User: What chemical problem does this site pose for a nanobody? The target is a xylose isomerase-like TIM barrel domain-containing protein from the PVC group, possibly just one domain of it.

Target sequence: MSFCTAINCIDGRVQLPVIRYLQERWGTLYVDVVSEAGPVRSLSDSADSEARRSILRRVGTSIEAHRSRGVAVVAHADCAGNPVDDEQQRRELALSVDYIAESFPETPVLGLWVDAQSSVAEVCSRRGSLDTRG

Starting nanobody: QVQLQESGGGLVQAGGSLRLSCAASGTTFKIHVAGWYRQAPGKEREFVAAITLRGRTHYADSVKGRFTISRDNAKNTVYLQMNSLKPEDTAVYYCAVAIYDDDYGSSNVYWGQGTQVTVSS

In silico complex, binder last:
């Protein structure tokens, strides 16, 4: 319960807003960060890629070694690593959340959107079998 | 510079109560998350309770209904009220806090030294 996991963009603007959001949302002391340039692009793509496999492996390490409380997948406005409009990013975010939840079915998964003002919104979620725990 | 001082531990009979305090000094920044953790001899440290900046609380199943976490932001202090204590609650209790440093944009975690709680049957 002292850790959760964030799959976040490399963009420096969204690191602390996401960390602060998750600390409040889940009450964890630490947030493990799995960083990728526009991670929802890789996670929503049907093609198996090295980036997607690496993300899953690092998330798996956070869950197994740190007993992560849950996993957040992050998309954000003005993302250089995924230069599509906000509507497309949100669709990719929903698909990415589903993919992560299917890969780790016991773990709660959140989809977070960070807008141009660094405000964080929870836009989708999947329950895991551990979701009823504090 | 940040220091945590736990107090309120001790020996108590089963069914009794204790109130732990954790006072943070050496910072003017807000505590984002505060928590209590415990470690019995030969066991891994385990989560007990947490409280967030906005007052959201979380509890381990083993203590829910018996323990209450609270905070006093004016005193930068976190409390754990422990009621209906059982011998299996015997452990060293650690306070831990996550503090966001607005000046440097960083979040740091600090741990206390621990306070012994012993529950006799």
């Amino acid at each position: 319960m002292s850790f959760c996991t964030a799959i976040n963009c490399i963009d420096g603007r969204v690191q602390l807003p996401v960390i602060r959001y998750l600390q409040e949302r889940w009450g964890t002391l630490y947030v493990d960060v799995v960083s990728e340039a526009g991670p929802v692009r890789s996670l929503s793509d049907s093609a198996d890629s090295e980036a997607r496999r690496s993300i899953l492996r690092r998330v798996g390490t956070s869950i197994e070694a740190h007993r992560s409380r849950g996993v957040a997948v992050v998309a954000h406005a003005d993302c250089a690593g995924n230069p599509v409009d906000d509507e497309q990013q949100r669709r990719e975010l929903a698909l990415s959340v589903d993919y992560i939840a299917e890969s780790f079915p016991e773990t709660p998964v959140l989809g977070l959107w960070v807008d141009a003002q660094s405000s964080v919104a929870e836009v989708c979620s999947r329950r895991g079998s551990l979701d009823t725990r504090g | 510079q940040v220091q945590l001082q736990e107090s309120g531990g001790g020996l108590v009979q089963a069914g009794g109560s204790l109130r732990l305090s954790c006072a943070a000094s050496g910072t003017t920044f807000k505590i984002h998350v505060a928590g209590w953790y415990r470690q019995a001899p030969g066991k891994e440290r385990e989560f007990v309770a947490a409280i967030t900046l906005r007052g959201r609380t979380h509890y381990a199943d083993s203590v829910k209904g018996r323990f209450t976490i609270s905070r006093d932001n004016a005193k930068n202090t976190v409390y754990l009220q422990m009621n209906s204590l059982k011998p299996e609650d015997t452990a060293v209790y650690y306070c831990a806090v996550a503090i966001y440093d607005d000046d440097y944009g960083s979040s740091n975690v600090y741990w206390g030294q621990g306070t012994q709680v012993t529950v006799s049957s």

Expert: The site sets charged and polar side chains beside greasy ones, so a binder must cover hydrophobic surface without stranding polar groups. A target helix presents Arg20, Gln23, Glu24, Arg25 and Trp26, followed by a loop bearing Gly27 and Leu29, then Tyr30 on a strand. All structures and binding changes here come from a model's predictions, not from measurements.

Numbering runs sequentially along each chain, without an antibody scheme. Residues not marked as the target's belong to the binder. Each variant is compared with the baseline, the best design so far.

User: What happens with p.Thr52Ser in CDR2 and p.Ser106Trp in CDR3?

Expert: Predicted binding is weaker. Thr52 packs against target Glu24 and hydrogen-bonds to it, while serine keeps only the packing. Ser106 grazes target Leu16, but tryptophan finds no lasting partner. Ser107 also loses its hydrogen bond to target Gln23, although Ala50 and His58 gain contact with target Gly27. Threonine's methyl may help orient its hydroxyl, but either edit could be responsible.

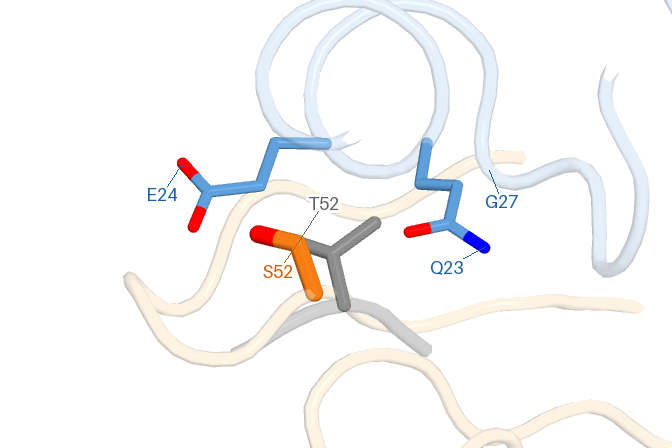
The p.Thr52Ser edit near target Gln23, Glu24 and Gly27, with the old side chain gray, the new one orange and target residues blue. The close-ups each come from a single predicted structure, whose polar contacts are dashed; the text goes by what most predictions agree on, which may be fewer bonds.

User: What about p.Ala96Ile in CDR3?

Expert: The predicted effect is strongly negative. Ala96 rests against target Leu29, and with isoleucine the model cannot place the binder reliably. Another hydrophobic residue might seem a natural partner for leucine, but there is probably too little room for a branched side chain.

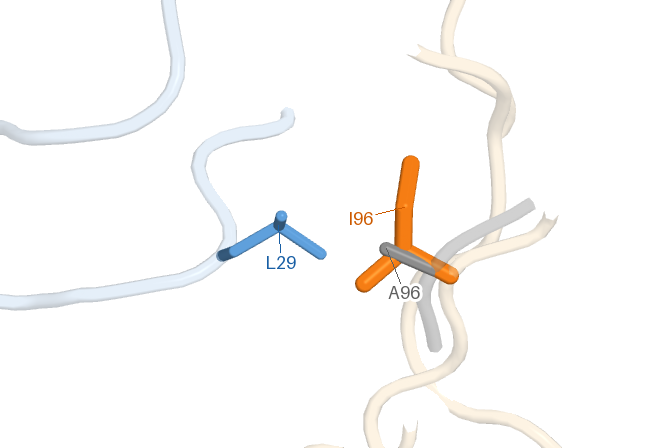
The p.Ala96Ile edit beside target Leu29.

User: And p.Tyr59Ile in CDR2?

Expert: Predicted binding is essentially unchanged. Neither residue holds a contact with the target, which plausibly explains why the ring is dispensable. The starting design remains the baseline.

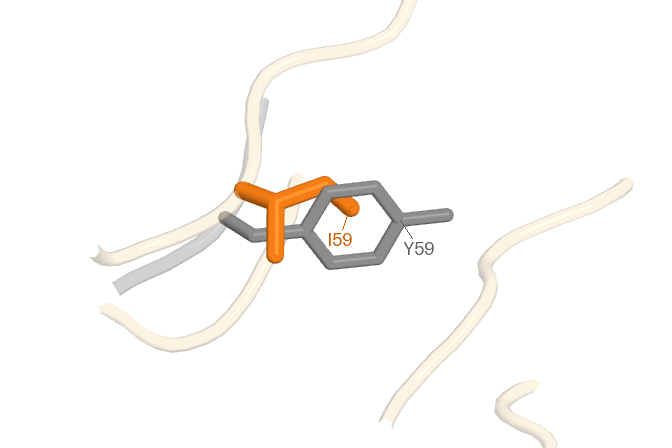
The p.Tyr59Ile edit, with no target residue close enough to draw.

User: How does p.Ala34Gly in CDR1 fare together with p.Arg54Lys in CDR2?

Expert: Predicted binding is stronger, and this variant becomes the baseline. Position 34 makes no persistent target contact before or after. Lysine keeps arginine's positive charge, its packing on target Glu24 and the backbone hydrogen bond to that residue. These contacts don't explain the gain, and neither edit can take the credit alone.

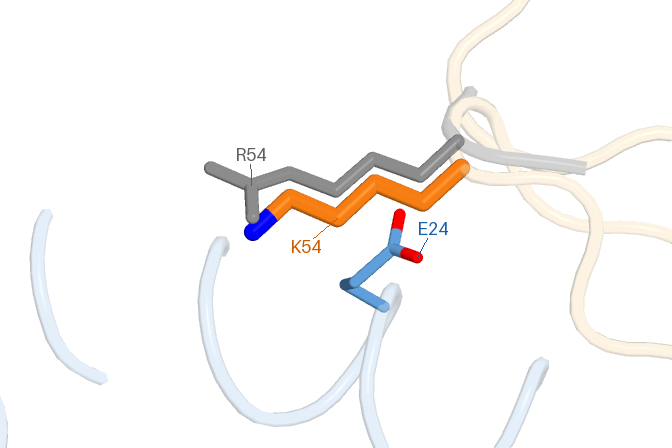
The p.Arg54Lys edit beside target Glu24.

User: What follows from p.Leu53Ile in CDR2 with p.Val97Pro in CDR3?

Expert: The variant is predicted to bind much more weakly. Leu53 makes a backbone hydrogen bond with target Glu24, which isoleucine merely brushes. Val97's faint contact with target Leu29 disappears, as does Ala96's packing there, while His32 gains packing on target Arg20 and His58 on target Gly27. Isoleucine branches close to the backbone, and proline restricts the backbone and lacks an amide hydrogen, so either could distort its loop.

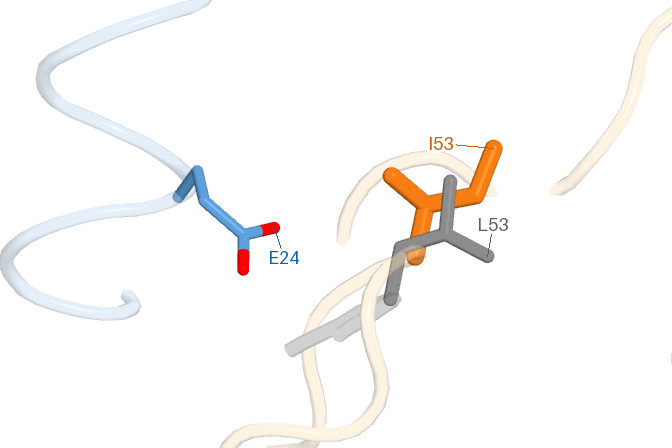
The p.Leu53Ile edit near target Glu24.

User: What does p.Ala98Leu do in CDR3?

Expert: Its predicted effect is positive, so it joins the baseline. Alanine only skims target Gln23 and Leu29, whereas leucine packs against that glutamine. Arg56 also gains packing on target Arg25, though Ala96 leaves target Leu29 and His32 loses a hydrogen bond to the backbone of target Arg20. Leucine probably fills space along the glutamine's methylene groups: even a polar residue offers some nonpolar surface.

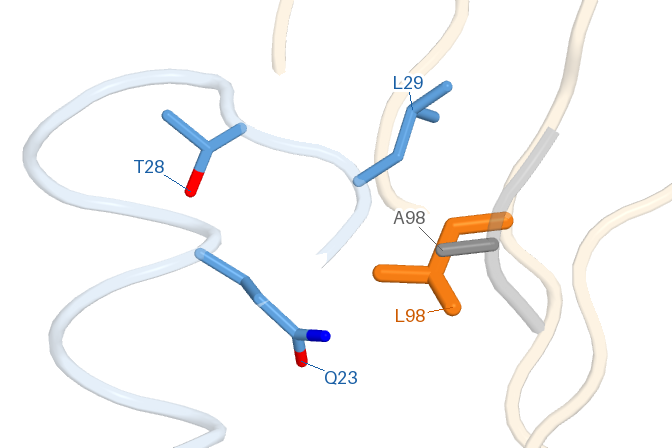
The p.Ala98Leu edit beside target Gln23, Thr28 and Leu29.

User: What about p.Thr52Val with p.Val109Thr in CDR3?

Expert: This pair weakens predicted binding. Val52 still packs on target Glu24 but has no hydroxyl for the hydrogen bond. Thr109 retains valine's packing on target Leu29 and Tyr30, while bringing a polar group to a greasy patch. Glu44's salt bridge to target Arg67 and Arg56's packing on target Arg25 are lost too. Both edits roughly preserve shape, so misplaced polarity is a plausible cause.

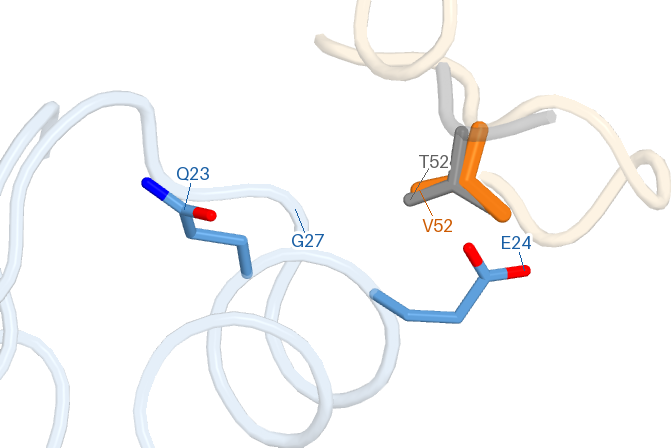
The p.Thr52Val edit near target Gln23, Glu24 and Gly27.

User: And p.His32Phe in CDR1 with p.Tyr104Glu in CDR3?

Expert: Predicted binding is stronger, and both edits are carried forward. In the outgoing baseline, His32 just grazes target Glu24. Phenylalanine lies against target Arg20, Gln23 and Glu24, presumably covering their aliphatic stems. Position 104 has no lasting contact as either residue. The ring is the more visible explanation, but a contribution from the added charge cannot be excluded.

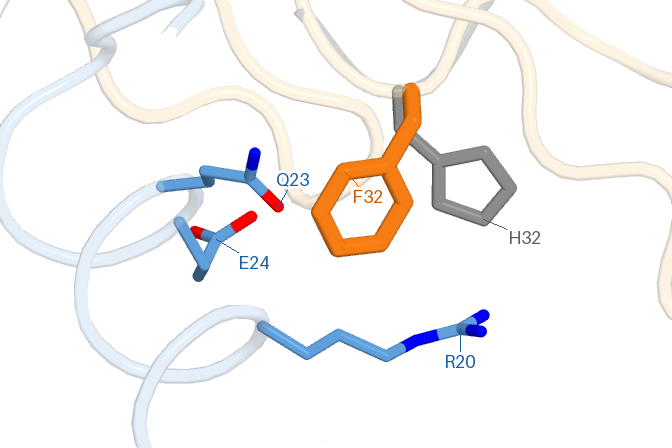
The p.His32Phe edit against target Arg20, Gln23 and Glu24.

User: How does the baseline respond to p.Phe32Glu and p.Leu98Ser?

Expert: The predicted effect is negative. Glu32 trades the ring's packing for a salt bridge to target Arg20, while Asp102 loses its own bridge to that arginine. Ser98 only brushes target Gln23 and Leu29, and Tyr100 loses its hydrogen bond to the glutamine. Leu53 and Lys54 regain backbone bonds to target Glu24, and Ala96 returns to target Leu29, but these apparently don't make up for the losses.

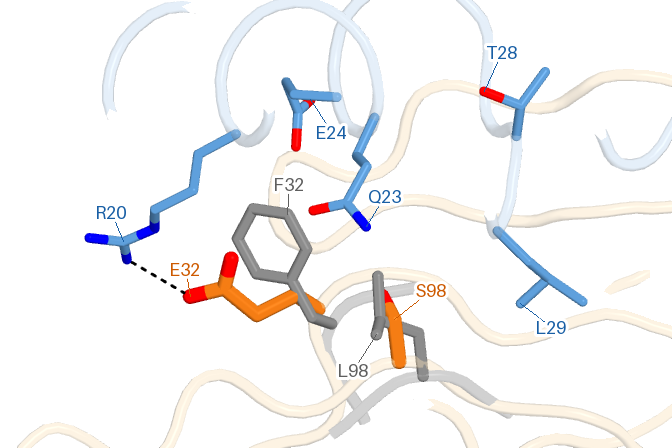
The p.Phe32Glu and p.Leu98Ser edits near target Arg20, Gln23, Glu24 and Leu29.

User: What happens with p.Ala50Gln and p.Thr52Asn, both in CDR2?

Expert: Predicted binding is far weaker. In the baseline, Ala50 lightly touches target Gly27 and Thr52 hydrogen-bonds to target Glu24. The variant has no dependable docked position, so its contacts cannot be read. Larger side chains may crowd this close approach to the target's backbone.

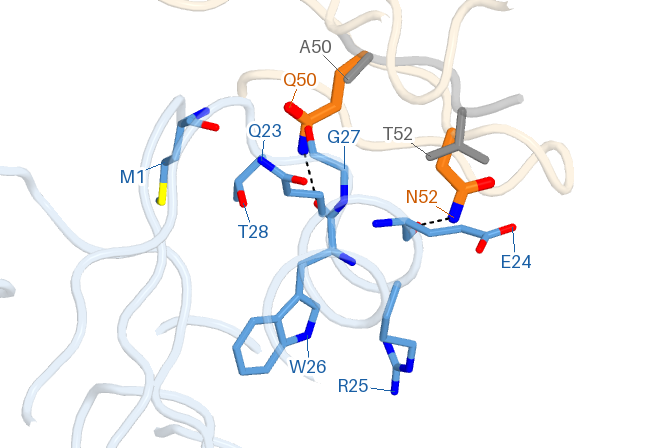
The p.Ala50Gln and p.Thr52Asn edits near target Glu24, Trp26 and Gly27.

User: What about p.Phe32Ile with p.Leu98Ile?

Expert: The predicted effect is large and negative. Ile32 keeps none of the ring's steady contacts, although Ile98 packs on target Gln23 and Leu29. Tyr100 loses its packing on target Arg20 and its hydrogen bond to target Gln23, and Asp102's salt bridge goes. The backbone bonds from Leu53 and Lys54 and the Ala96 contact reappear. Hydrophobicity alone seems insufficient, and side-chain shape probably matters.

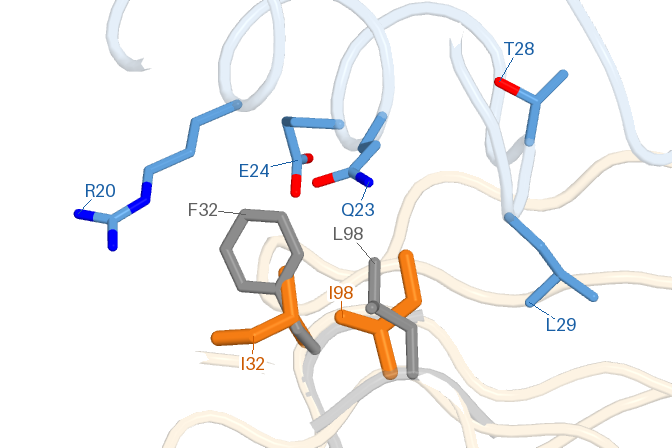
The p.Phe32Ile and p.Leu98Ile edits near target Arg20, Gln23, Glu24 and Leu29.

User: And p.Phe32Asp by itself?

Expert: Predicted binding stays about level, and the baseline keeps Phe32. Aspartate replaces the ring's packing with a salt bridge to target Arg20. Val33 gains packing on target Leu29, and Leu53 and Lys54 bond through their backbones to target Glu24. Charge pairing can apparently stand in for the ring. That hints that the earlier loss with Glu32 owes something to Ser98, though glutamate's extra length could also matter.

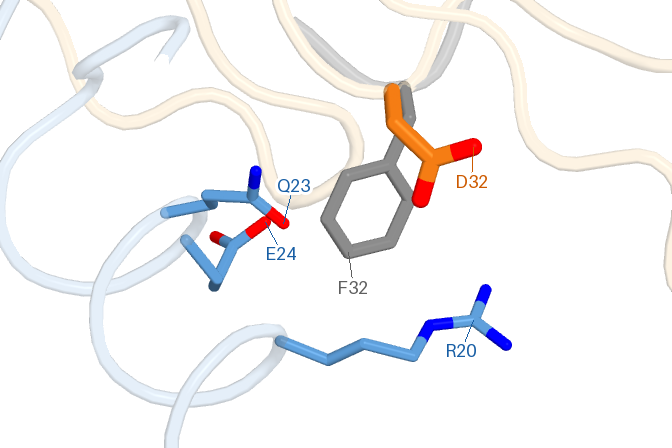
The p.Phe32Asp edit beside target Arg20, Gln23 and Glu24.

User: What comes of p.Ala50Lys with p.Thr52Leu?

Expert: Much weaker binding is predicted. The model finds no trustworthy arrangement to replace the one with Ala50 by target Gly27 and Thr52 on target Glu24. Leucine lacks the hydroxyl, and lysine is far longer than alanine. Enlarging these positions has a similar result with quite different chemistry, which suggests crowding without showing which position is responsible.

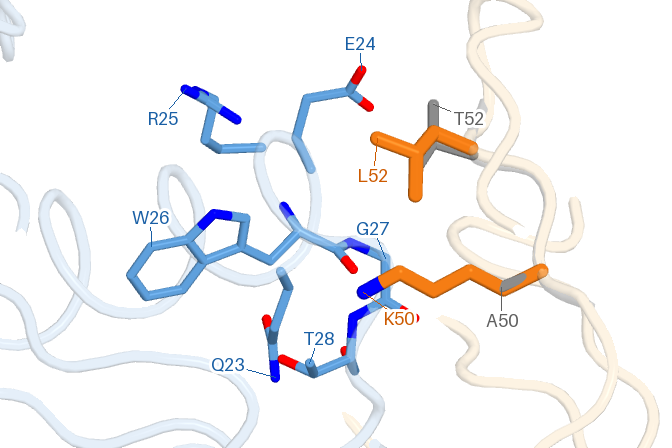
The p.Ala50Lys and p.Thr52Leu edits, laid onto the earlier design's pose, near target Glu24, Trp26 and Gly27.

User: How about p.Leu98Thr with p.Val109Ile?

Expert: The predicted effect is sharply negative. Position 98 shifts its packing from target Gln23 to target Leu29. Ile109 keeps valine's contact with target Tyr30 but loses the one with target Leu29. Lys54's backbone bond and Ala96's packing return. Threonine may be too short to cover the glutamine, or isoleucine may fit poorly at 109.

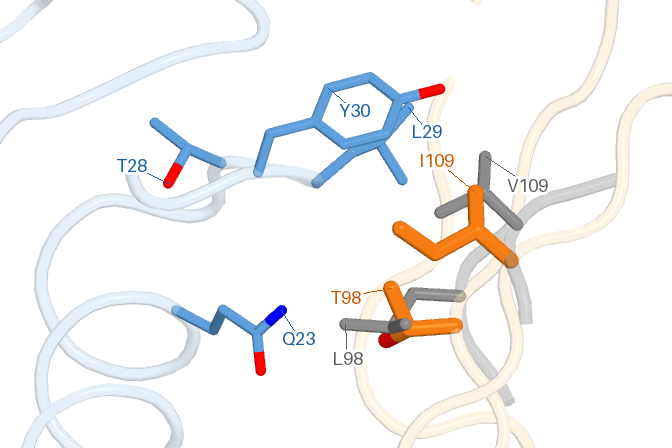
The p.Leu98Thr and p.Val109Ile edits near target Gln23, Leu29 and Tyr30.

User: And p.His58Ile in CDR2 with p.Tyr100Gln in CDR3?

Expert: Predicted binding comes out weaker. His58 packs on target Trp26, whereas isoleucine only grazes it and target Gly27. Tyr100 packs on target Arg20 and Gln23 and hydrogen-bonds to the latter, but glutamine merely brushes the arginine. Asp102's salt bridge is lost, while Ser107 gains a hydrogen bond to target Arg20 and Val33 packs on target Leu29. Flat rings probably cover these surfaces better, though their separate contributions are unknown.

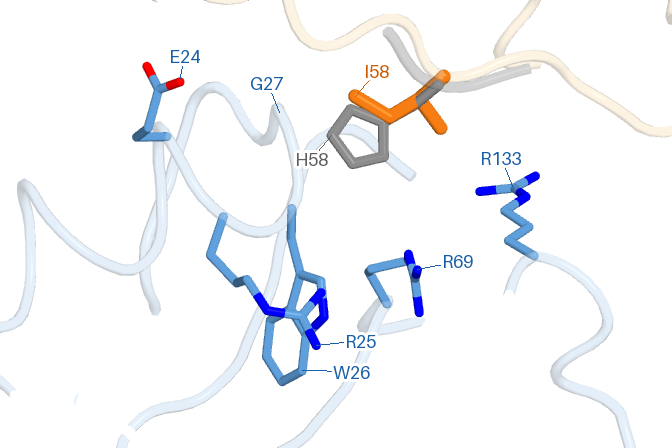
The p.His58Ile edit near target Arg25, Trp26 and Gly27.

User: Which design is best overall?

Expert: It is the baseline carrying p.His32Phe, p.Ala34Gly, p.Arg54Lys, p.Ala98Leu and p.Tyr104Glu. Its predicted binding is much stronger than the starting nanobody's, and its interface is modelled with confidence.

Its sequence: QVQLQESGGGLVQAGGSLRLSCAASGTTFKIFVGGWYRQAPGKEREFVAAITLKGRTHYADSVKGRFTISRDNAKNTVYLQMNSLKPEDTAVYYCAVLIYDDDEGSSNVYWGQGTQVTVSS

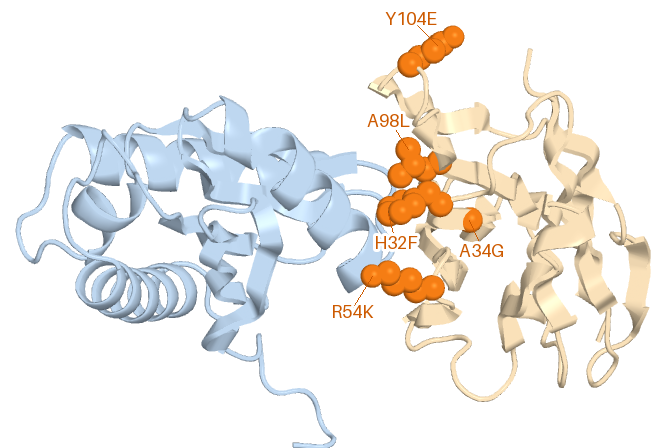
The whole final complex, with the target pale blue, the binder pale orange and side chains that differ from the start as orange spheres.

User: So what does this target want from a binder?

Expert: The predictions favor close packing along the target helix at Arg20, Gln23 and Glu24, supported by well-placed polar bonds. Leucine suits position 98, the only gain traced to a single edit. Position 32 accepts phenylalanine for packing or aspartate for charge pairing. The favored design also keeps Thr52's hydroxyl on target Glu24, Tyr100's ring on target Arg20 and Gln23, Asp102 paired with that arginine, and His58 against target Trp26.

Beyond the helix, Val109 and framework Trp111 cover target Leu29 and Tyr30. Framework Tyr37, Phe47 and Glu44 meet target Leu29, Met1 and Arg67 respectively, though these framework positions are untested.

The predictions disfavor bulk at position 96 and enlarging 50 and 52 together. With less certainty, because the edits come in pairs, they also disfavor replacing Thr52, Leu98 or Val109, losing the rings at 58 and 100, placing isoleucine at 32, and combining Ile53 with Pro97.